Mutations in a minibinder against a YdhG-like domain-containing protein from Cytophagales

The site on this YdhG-like domain-containing protein posed a mixed chemical problem. Aromatic and aliphatic side chains lay among lysines and an arginine, on strands bordered by loops with exposed backbone. A binder had to cover the nonpolar surface without leaving polar groups buried and unpaired. All structures and effects here came from computational prediction, and none was confirmed by experiment.

Target sequence: MYLSQIRVASLPPNIVGMKTLDNFYASLPDATQSCLLALRDLILAQSERLTPAWKWNTPFFDYKGRYLFYLSARHKKLDCPYIGVVNGNEFDHPALTLGNRAQIKIMFINPEEDLPVEQITEVLQLAMAQRDQPNSRT

Starting binder sequence: MTLIEKMLENNKDFKREFNKAIKILRRIKDDEEFEEALEEITMFFRIEFNLDPDETADLYLRLKKKVRE

Co-folded model of the target and the binder:
């Protein structure tokens, strides 16, 4: 399927198929499911301006109408969950890593331990504060 | 070097589709149509090139930035 066909119709389904947000969480192993649901609740608790979204088969969270966070159940190399921060390159926190990305930082989460709520909250608040600053787009 | 940069340098199909995507996106004037097309194109890359969520999100941002150049 070539990109030239996108403007008229949706892309054909991939080999795996499309999933819904509820099915994404429901299909996870117990420890990972508990971890991601707790992360979802913690993220949504930070601000009334955060809303859940479903994009690219991934749970996203919009801040003031723009993608800011997402959750992944499994990093392909470290095999653990992580929080993604869109435009995380614009600020620093010890729990965030850039890795092989240009504009996305991630925070790894151990699903077998209690959430590091203080560190996570610091990351979430810094990201929203960065988005709340005036941005110049040229 | 980022993964997306490596793919642009080393994968002819990725580079071809990336350049096509830029041309398509630059012709779209309506903001809502642009965002819808960008999201659909991003999903195409995620599926066709087997991208993980972090790579997918990074590609989304790179396409958006490149169109604005």
């Amino acid at each position: 399927m070539y990109l030239s066909q996108i403007r008229v119709a949706s892309l054909p389904p991939n080999i795996v198929g499309m999933k819904t947000l509820d099915n994404f969480y429901a299909s996870l192993p117990d420890a990972t499911q508990s971890c991601l649901l707790a992360l979802r609740d913690l993220i949504l608790a930070q601000s009334e301006r955060l809303t859940p979204a479903w994009k690219w088969n991934t749970p996203f969270f919009d801040y003031k109408g723009r993608y800011l966070f997402y959750l992944s159940a499994r990093h392909k190399k470290l095999d653990c969950p992580y929080i993604g921060v869109v435009n995380g390159n614009e600020f620093d926190h010890p729990a965030l890593t850039l890795g092989n990305r240009a504009q996305i930082k991630i925070m790894f989460i151990n699903p077998e331990e209690d959430l590091p709520v203080e560190q996570i909250t610091e990351v979430l608040q810094l990201a929203m504060a960065q988005r709340d600053q005036p941005n110049s787009r040229t | 070097m980022t993964l997306i940069e490596k793919m642009l340098e080393n994968n002819k199909d990725f580079k071809r589709e990336f350049n096509k995507a830029i041309k398509i996106l630059r012709r779209i004037k309506d903001d809502e149509e642009f965002e819808e097309a960008l999201e659909e194109i991003t999903m195409f890359f995620r599926i066709e090139f087997n991208l993980d969520p972090d790579e997918t999100a990074d590609l989304y941002l790179r396409l958006k930035k490149k169109v604005r150049e």

The 69-residue binder met the target mainly through helices 3 and 4, the loop between them and its N-terminus. Each mutant was built on the running best, initially this starting design. All mutations were in the binder.

Mutant 1. Relative to the running best, Leu3Ala/Asp54Asn greatly weakened the predicted association. In helix 1, Leu3 had made a backbone hydrogen bond with target Asn100. In helix 4, Asp54 had rested against target Tyr82 and formed a salt bridge with Arg101. The mutant could not be placed reliably on the target. Removing the charge was a plausible cause, but shortening the leucine could also have contributed.

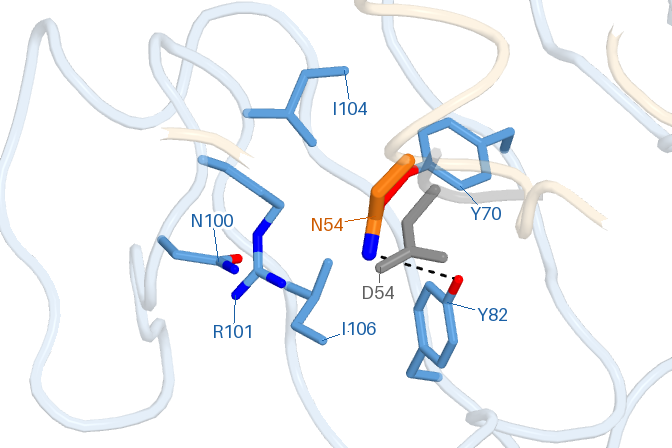
Asp54Asn near target Tyr70, Tyr82 and Arg101, with the old side chain in gray, the new one in orange and target residues in blue. These views use one predicted model apiece and draw its polar contacts as dashes; a bond that most other predictions lack is treated as absent in the text.

Mutant 2. Predicted binding under Lys20Ile/Phe44Leu was severely impaired. Position 20, in helix 2, had lacked a steady contact and now touched target Ser4. In helix 3, Leu44 kept the phenylalanine's contact with target Leu11 and added the target's Leu3, Ile6 and Ile15, while binder Ile41 lost Ile6. Broader contact with the target's N-terminal stretch thus brought no benefit, and the contacts did not explain the decline.

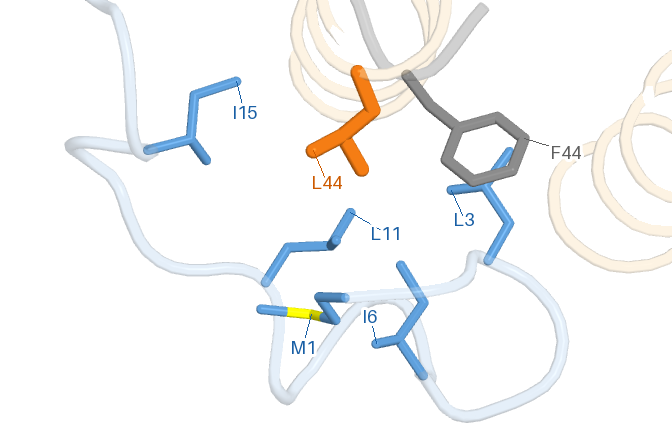
Phe44Leu with target Leu3, Ile6, Leu11 and Ile15.

Mutant 3. Introduced into the binder, Thr2Ile/Glu17Lys gave a modelled affinity that was badly compromised. Thr2, in the N-terminal loop, had touched target Asn100 and Ala102, whereas isoleucine kept only Ala102. Position 17, in helix 2, had no steady partner in either form. Losing a hydroxyl beside a polar loop, or adding positive charge near a basic site, might have outweighed a new hydrogen bond between binder Asn50 and target Lys76.

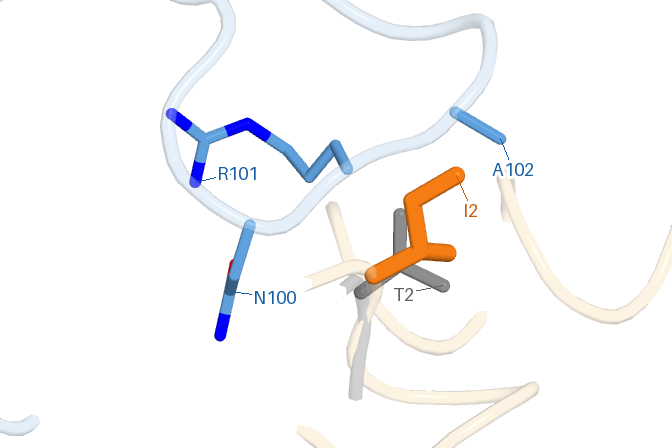
Thr2Ile beside target Asn100, Arg101 and Ala102.

Mutant 4. The Glu40Asp/Asp58Glu variant, set against the running best, was predicted to be a stronger binder. Position 40, in helix 3, only grazed target Ile6 before and after. In helix 4, Glu58 kept the aspartate's hydrogen bonds to the backbone of target Ala102 and Gln103 and added Ile104. Binder Asp54 gained a hydrogen bond to target Tyr70, though Ala57 lost touch with Ile104. The extra methylene probably helped the carboxylate reach the backbone amides, but neither mutation was tested alone. Both were carried forward.

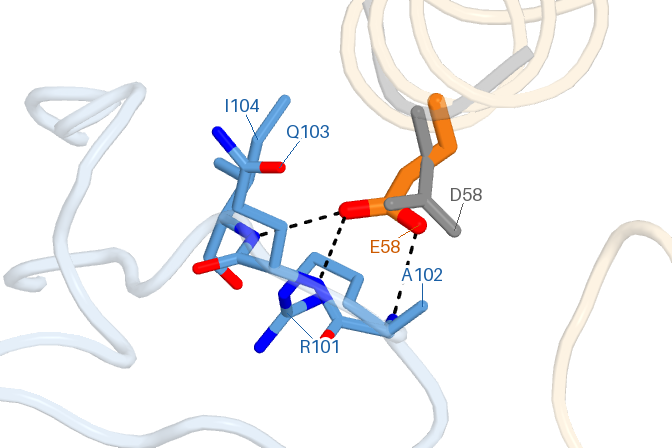
Asp58Glu with target Arg101, Ala102, Gln103 and Ile104.

Mutant 5. Relative to the running best, Glu39Lys/Glu48Met sharply weakened the computed association. Both positions lay in helix 3, where residue 48 made no steady target contact before or after. Glu39 had formed a salt bridge with target Lys55 and a hydrogen bond with Tyr67. Lysine lost both, kept the backbone hydrogen bond to Trp56 and put a positive charge beside Lys55. Exchanging attraction for repulsion was the likeliest explanation.

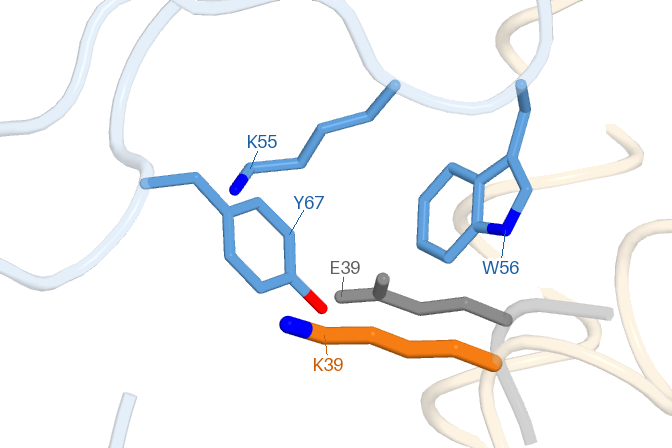
Glu39Lys with target Lys55, Trp56 and Tyr67.

Mutant 6. Binding under Glu39Asn/Glu58Asp was predicted to be greatly impaired. Asn39 hydrogen-bonded to target Trp56 and Tyr67 but, being neutral, could not pair with Lys55. Returning to Asp58 gave up the bond to the target's Ile104 backbone, and the bond from binder Asp54 to Tyr70 also disappeared. Either mutation could have been costly, and the result suggested that both charge and reach mattered.

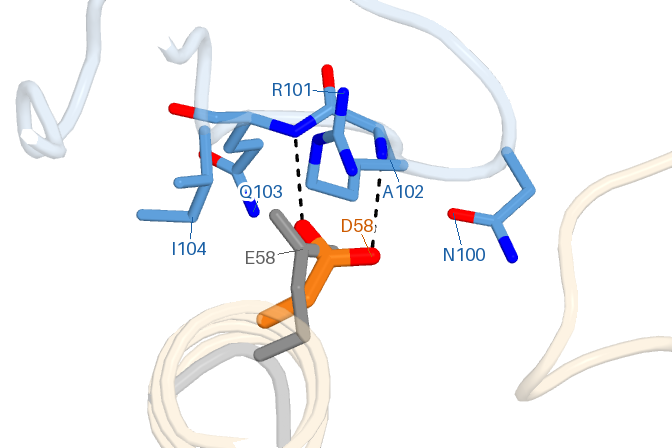
Glu58Asp beside target Arg101, Ala102, Gln103 and Ile104.

Mutant 7. Introduced into helix 3, Thr42Val gave a predicted affinity that was essentially conserved. Both side chains lay against target Trp56. Valine has nearly the shape of threonine, so this contact apparently relied on bulk and had little use for the hydroxyl. Thr42 was retained.

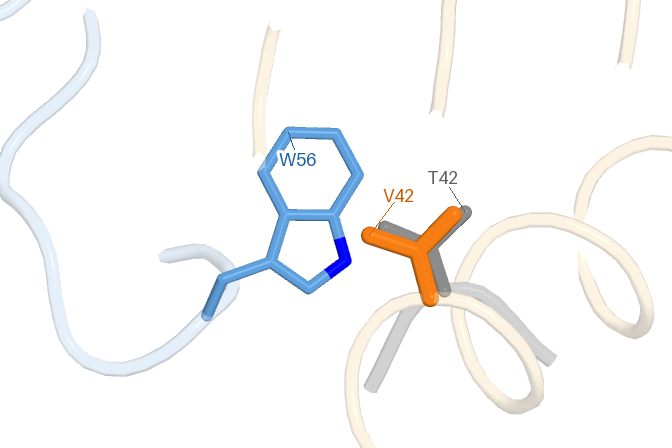
Thr42Val against target Trp56.

Mutant 8. The Glu35Ile variant, set against the running best, was a roughly equivalent binder in the prediction. Neither residue at this helix 3 position had a steady target partner, which probably explained the tolerance, although the binder shifted on the target. The mutation was not kept.

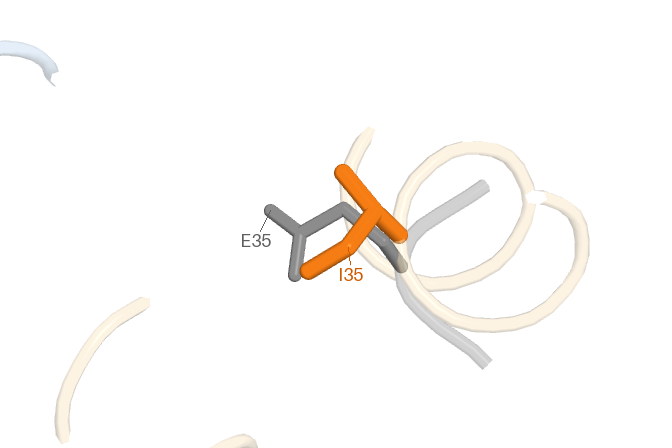
Glu35Ile, with no target residue near enough to be drawn.

Mutant 9. Relative to the running best, Glu17Tyr did not appreciably alter the modelled association. The glutamate in helix 2 had made no steady contact, whereas tyrosine reached target Ile6, and binder Phe44 gained a contact with Arg7. As in mutant 2, added contact with the target's N-terminal stretch brought no advantage. Glu17 stayed.

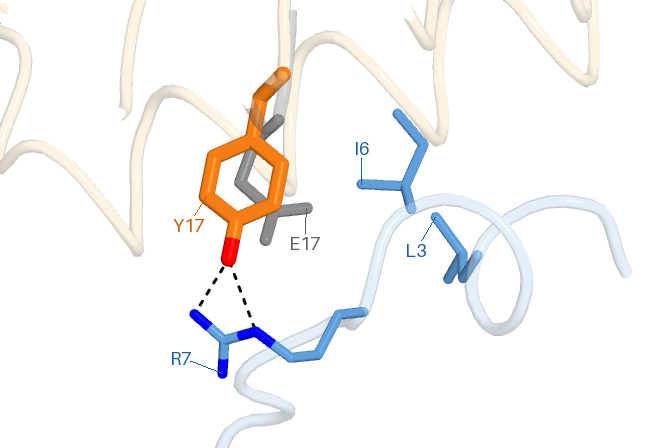
Glu17Tyr near the target's Leu3, Ile6 and Arg7.

Mutant 10. Predicted binding under Leu3Met was improved. This helix 1 residue kept its backbone hydrogen bond and close contact with target Asn100, and now also lay against Arg101. The longer, unbranched methionine probably fitted along the loop more easily than leucine. As the only mutation, it accounted for the gain and entered the running best.

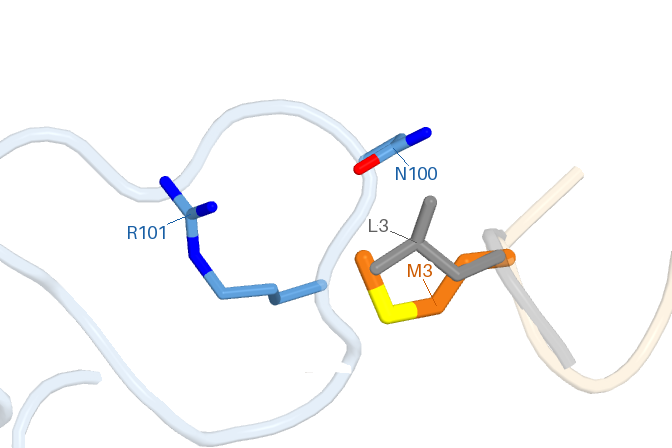
Leu3Met with target Asn100 and Arg101.

Mutant 11. Introduced into helix 4, Tyr60Lys/Leu61Lys gave an expected affinity that was severely compromised. Tyr60 had covered target Trp56 and Tyr67, while Leu61 had met Val86, Gln103 and Ile104. No dependable binding arrangement emerged for the mutant. Lysines would be costly to bury on this largely nonpolar surface, though their separate effects could not be resolved.

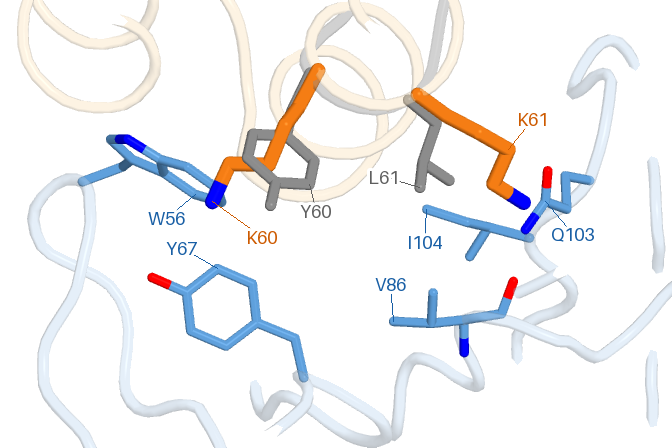
Tyr60Lys/Leu61Lys laid onto the earlier design's pose, with target Trp56, Tyr67, Val86, Gln103 and Ile104.

Mutant 12. The Ala37Arg/Met43Glu variant, set against the running best, was computed to be a stronger binder. Both positions lay in helix 3. Residue 37 had no steady target contact in either form, and Glu43 rested against target Trp56 as methionine had. Binder Glu39 gained close contacts with Trp56 and Tyr67. The helix may have seated better, but the contacts did not show which mutation was responsible. Both were carried forward.

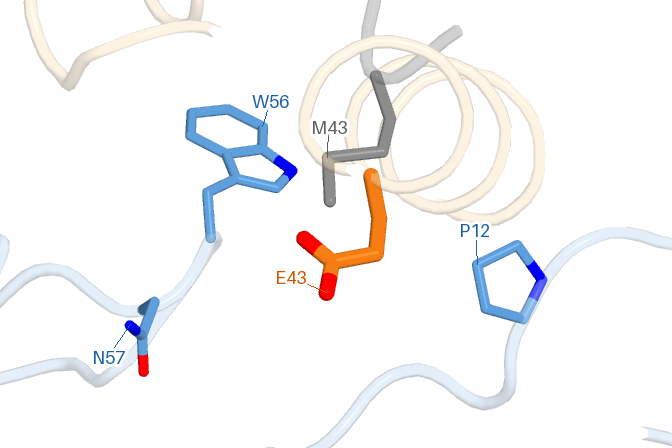
Met43Glu near target Pro12, Trp56 and Asn57.

Mutant 13. Relative to the running best, Glu39Tyr/Glu58Met greatly weakened the predicted association. Tyr39 still touched target Lys55 and Trp56 but lost the salt bridge and the hydrogen bond to Tyr67. Met58 lay along the target from Arg101 to Ile104 without any of the glutamate's hydrogen bonds to that backbone. Binder Glu43 also lost Trp56. Filling the space apparently could not replace the pair of carboxylates.

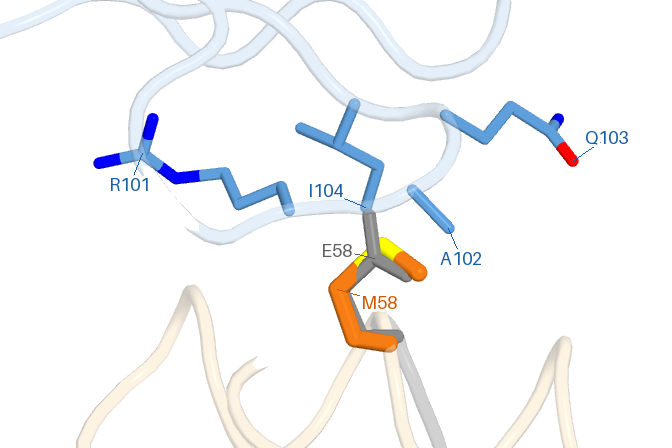
Glu58Met with target Arg101, Ala102, Gln103 and Ile104.

Mutant 14. Modelled binding under Asp52Pro was severely impaired. Asp52, in the loop before helix 4, had formed a salt bridge with target Lys76, whereas proline made no steady contact. Nearby, binder Asp54 lost its hydrogen bonds to target Tyr70 and Tyr82. Besides removing the charge, proline may have distorted the start of the helix, a place where aspartate often serves as a cap.

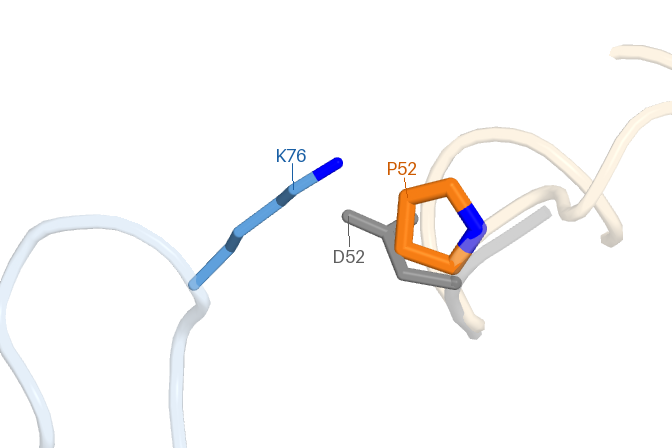
Asp52Pro beside target Lys76.

Mutant 15. Introduced into helix 4, Asp54Leu gave a computed affinity that was greatly compromised. Aspartate had hydrogen-bonded to target Tyr70 and Tyr82 and paired with Arg101. Leucine touched only Ile104, and the binder shifted, losing the close contacts of its Glu39 with Tyr67 and its Glu58 with Ala102. This pocket of hydroxyls and positive charge appeared to need a carboxylate, consistent with mutant 1.

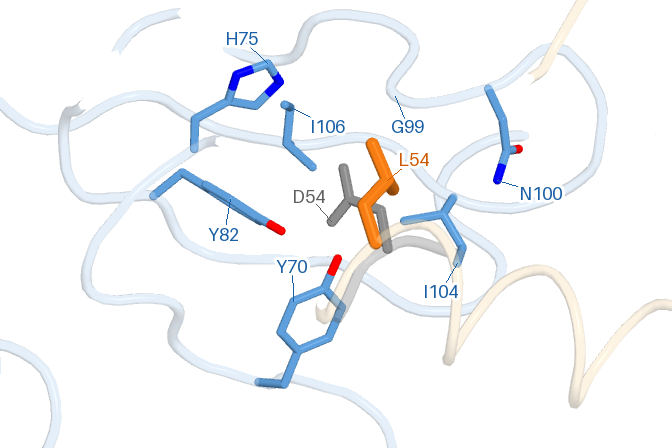
Asp54Leu among target Tyr70, Tyr82, Ile104 and Ile106.

Mutant 16. The Glu58Val variant, set against the running best, was predicted to be a far weaker binder. Glutamate had hydrogen-bonded to the backbone of target Ala102, Gln103 and Ile104, and with valine no reliable placement was found. Valine is short, cannot accept hydrogen bonds and is less suited to a helix. This single mutation isolated the importance of position 58, which mutant 13 had only suggested.

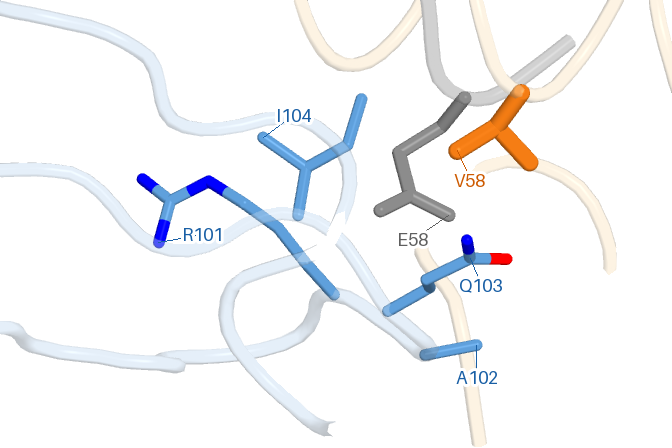
Glu58Val with target Arg101, Ala102, Gln103 and Ile104.

Mutant 17. Relative to the running best, Ile41Val/Tyr60Arg sharply weakened the modelled association. Position 41, in helix 3, had no steady target contact with either residue. Arg60 kept the tyrosine's contact with target Trp56 but lost Tyr67. The binder shifted, and its Met3 came away from target Asn100 and Arg101. As in mutant 11, a cation probably substituted poorly for the aromatic ring, though Val41 may also have disturbed the binder's own packing.

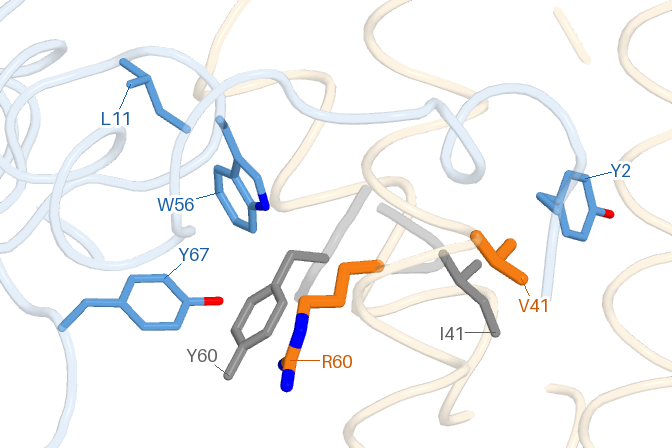
Ile41Val/Tyr60Arg with target Tyr2, Leu11, Trp56 and Tyr67.

The best design overall was mutant 12, carrying Leu3Met/Ala37Arg/Glu40Asp/Met43Glu/Asp58Glu. It was predicted to bind far better than the starting design, and its interface was modelled with confidence.

Final binder sequence: MTMIEKMLENNKDFKREFNKAIKILRRIKDDEEFEERLEDITEFFRIEFNLDPDETAELYLRLKKKVRE

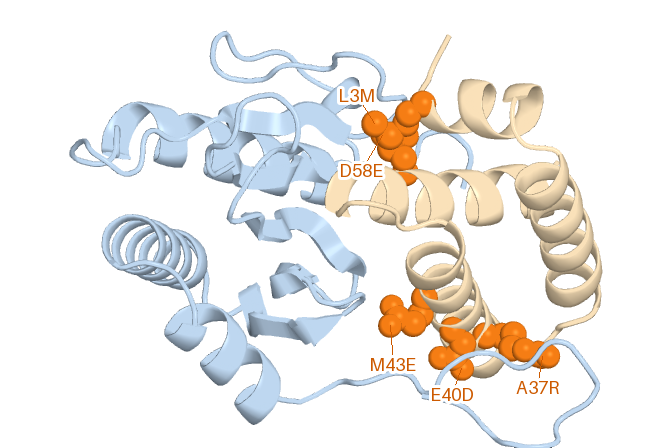
The final complex, with the target in pale blue, the binder in pale orange and side chains that differ from the start as orange spheres.

For this target, the predictions favored precisely placed acidic side chains around a nonpolar center. Single mutations gave the firmest support to binder Asp52 at target Lys76, Asp54 at Tyr70, Tyr82 and Arg101, and Glu58 at the backbone from Ala102 to Ile104, where glutamate seemed preferable to the shorter aspartate. Glu39 at target Lys55 and Tyr67 also appeared important, although it was only replaced alongside other mutations.

Among nonpolar contacts, the predictions favored a flexible methionine at binder position 3, against target Asn100 and Arg101. Paired mutations supported keeping the aromatic Tyr60 over target Trp56 and Tyr67, and the aliphatic Leu61 against Val86 and Ile104. Binder positions 42 and 43 also touched Trp56 but accepted more than one kind of side chain, while positions 17 and 35 tolerated the replacements tried singly. The predictions argued against neutralizing or reversing the key acids, placing cations at 60 and 61, putting proline at 52, or pursuing extra contact with the target's N-terminal stretch for its own sake.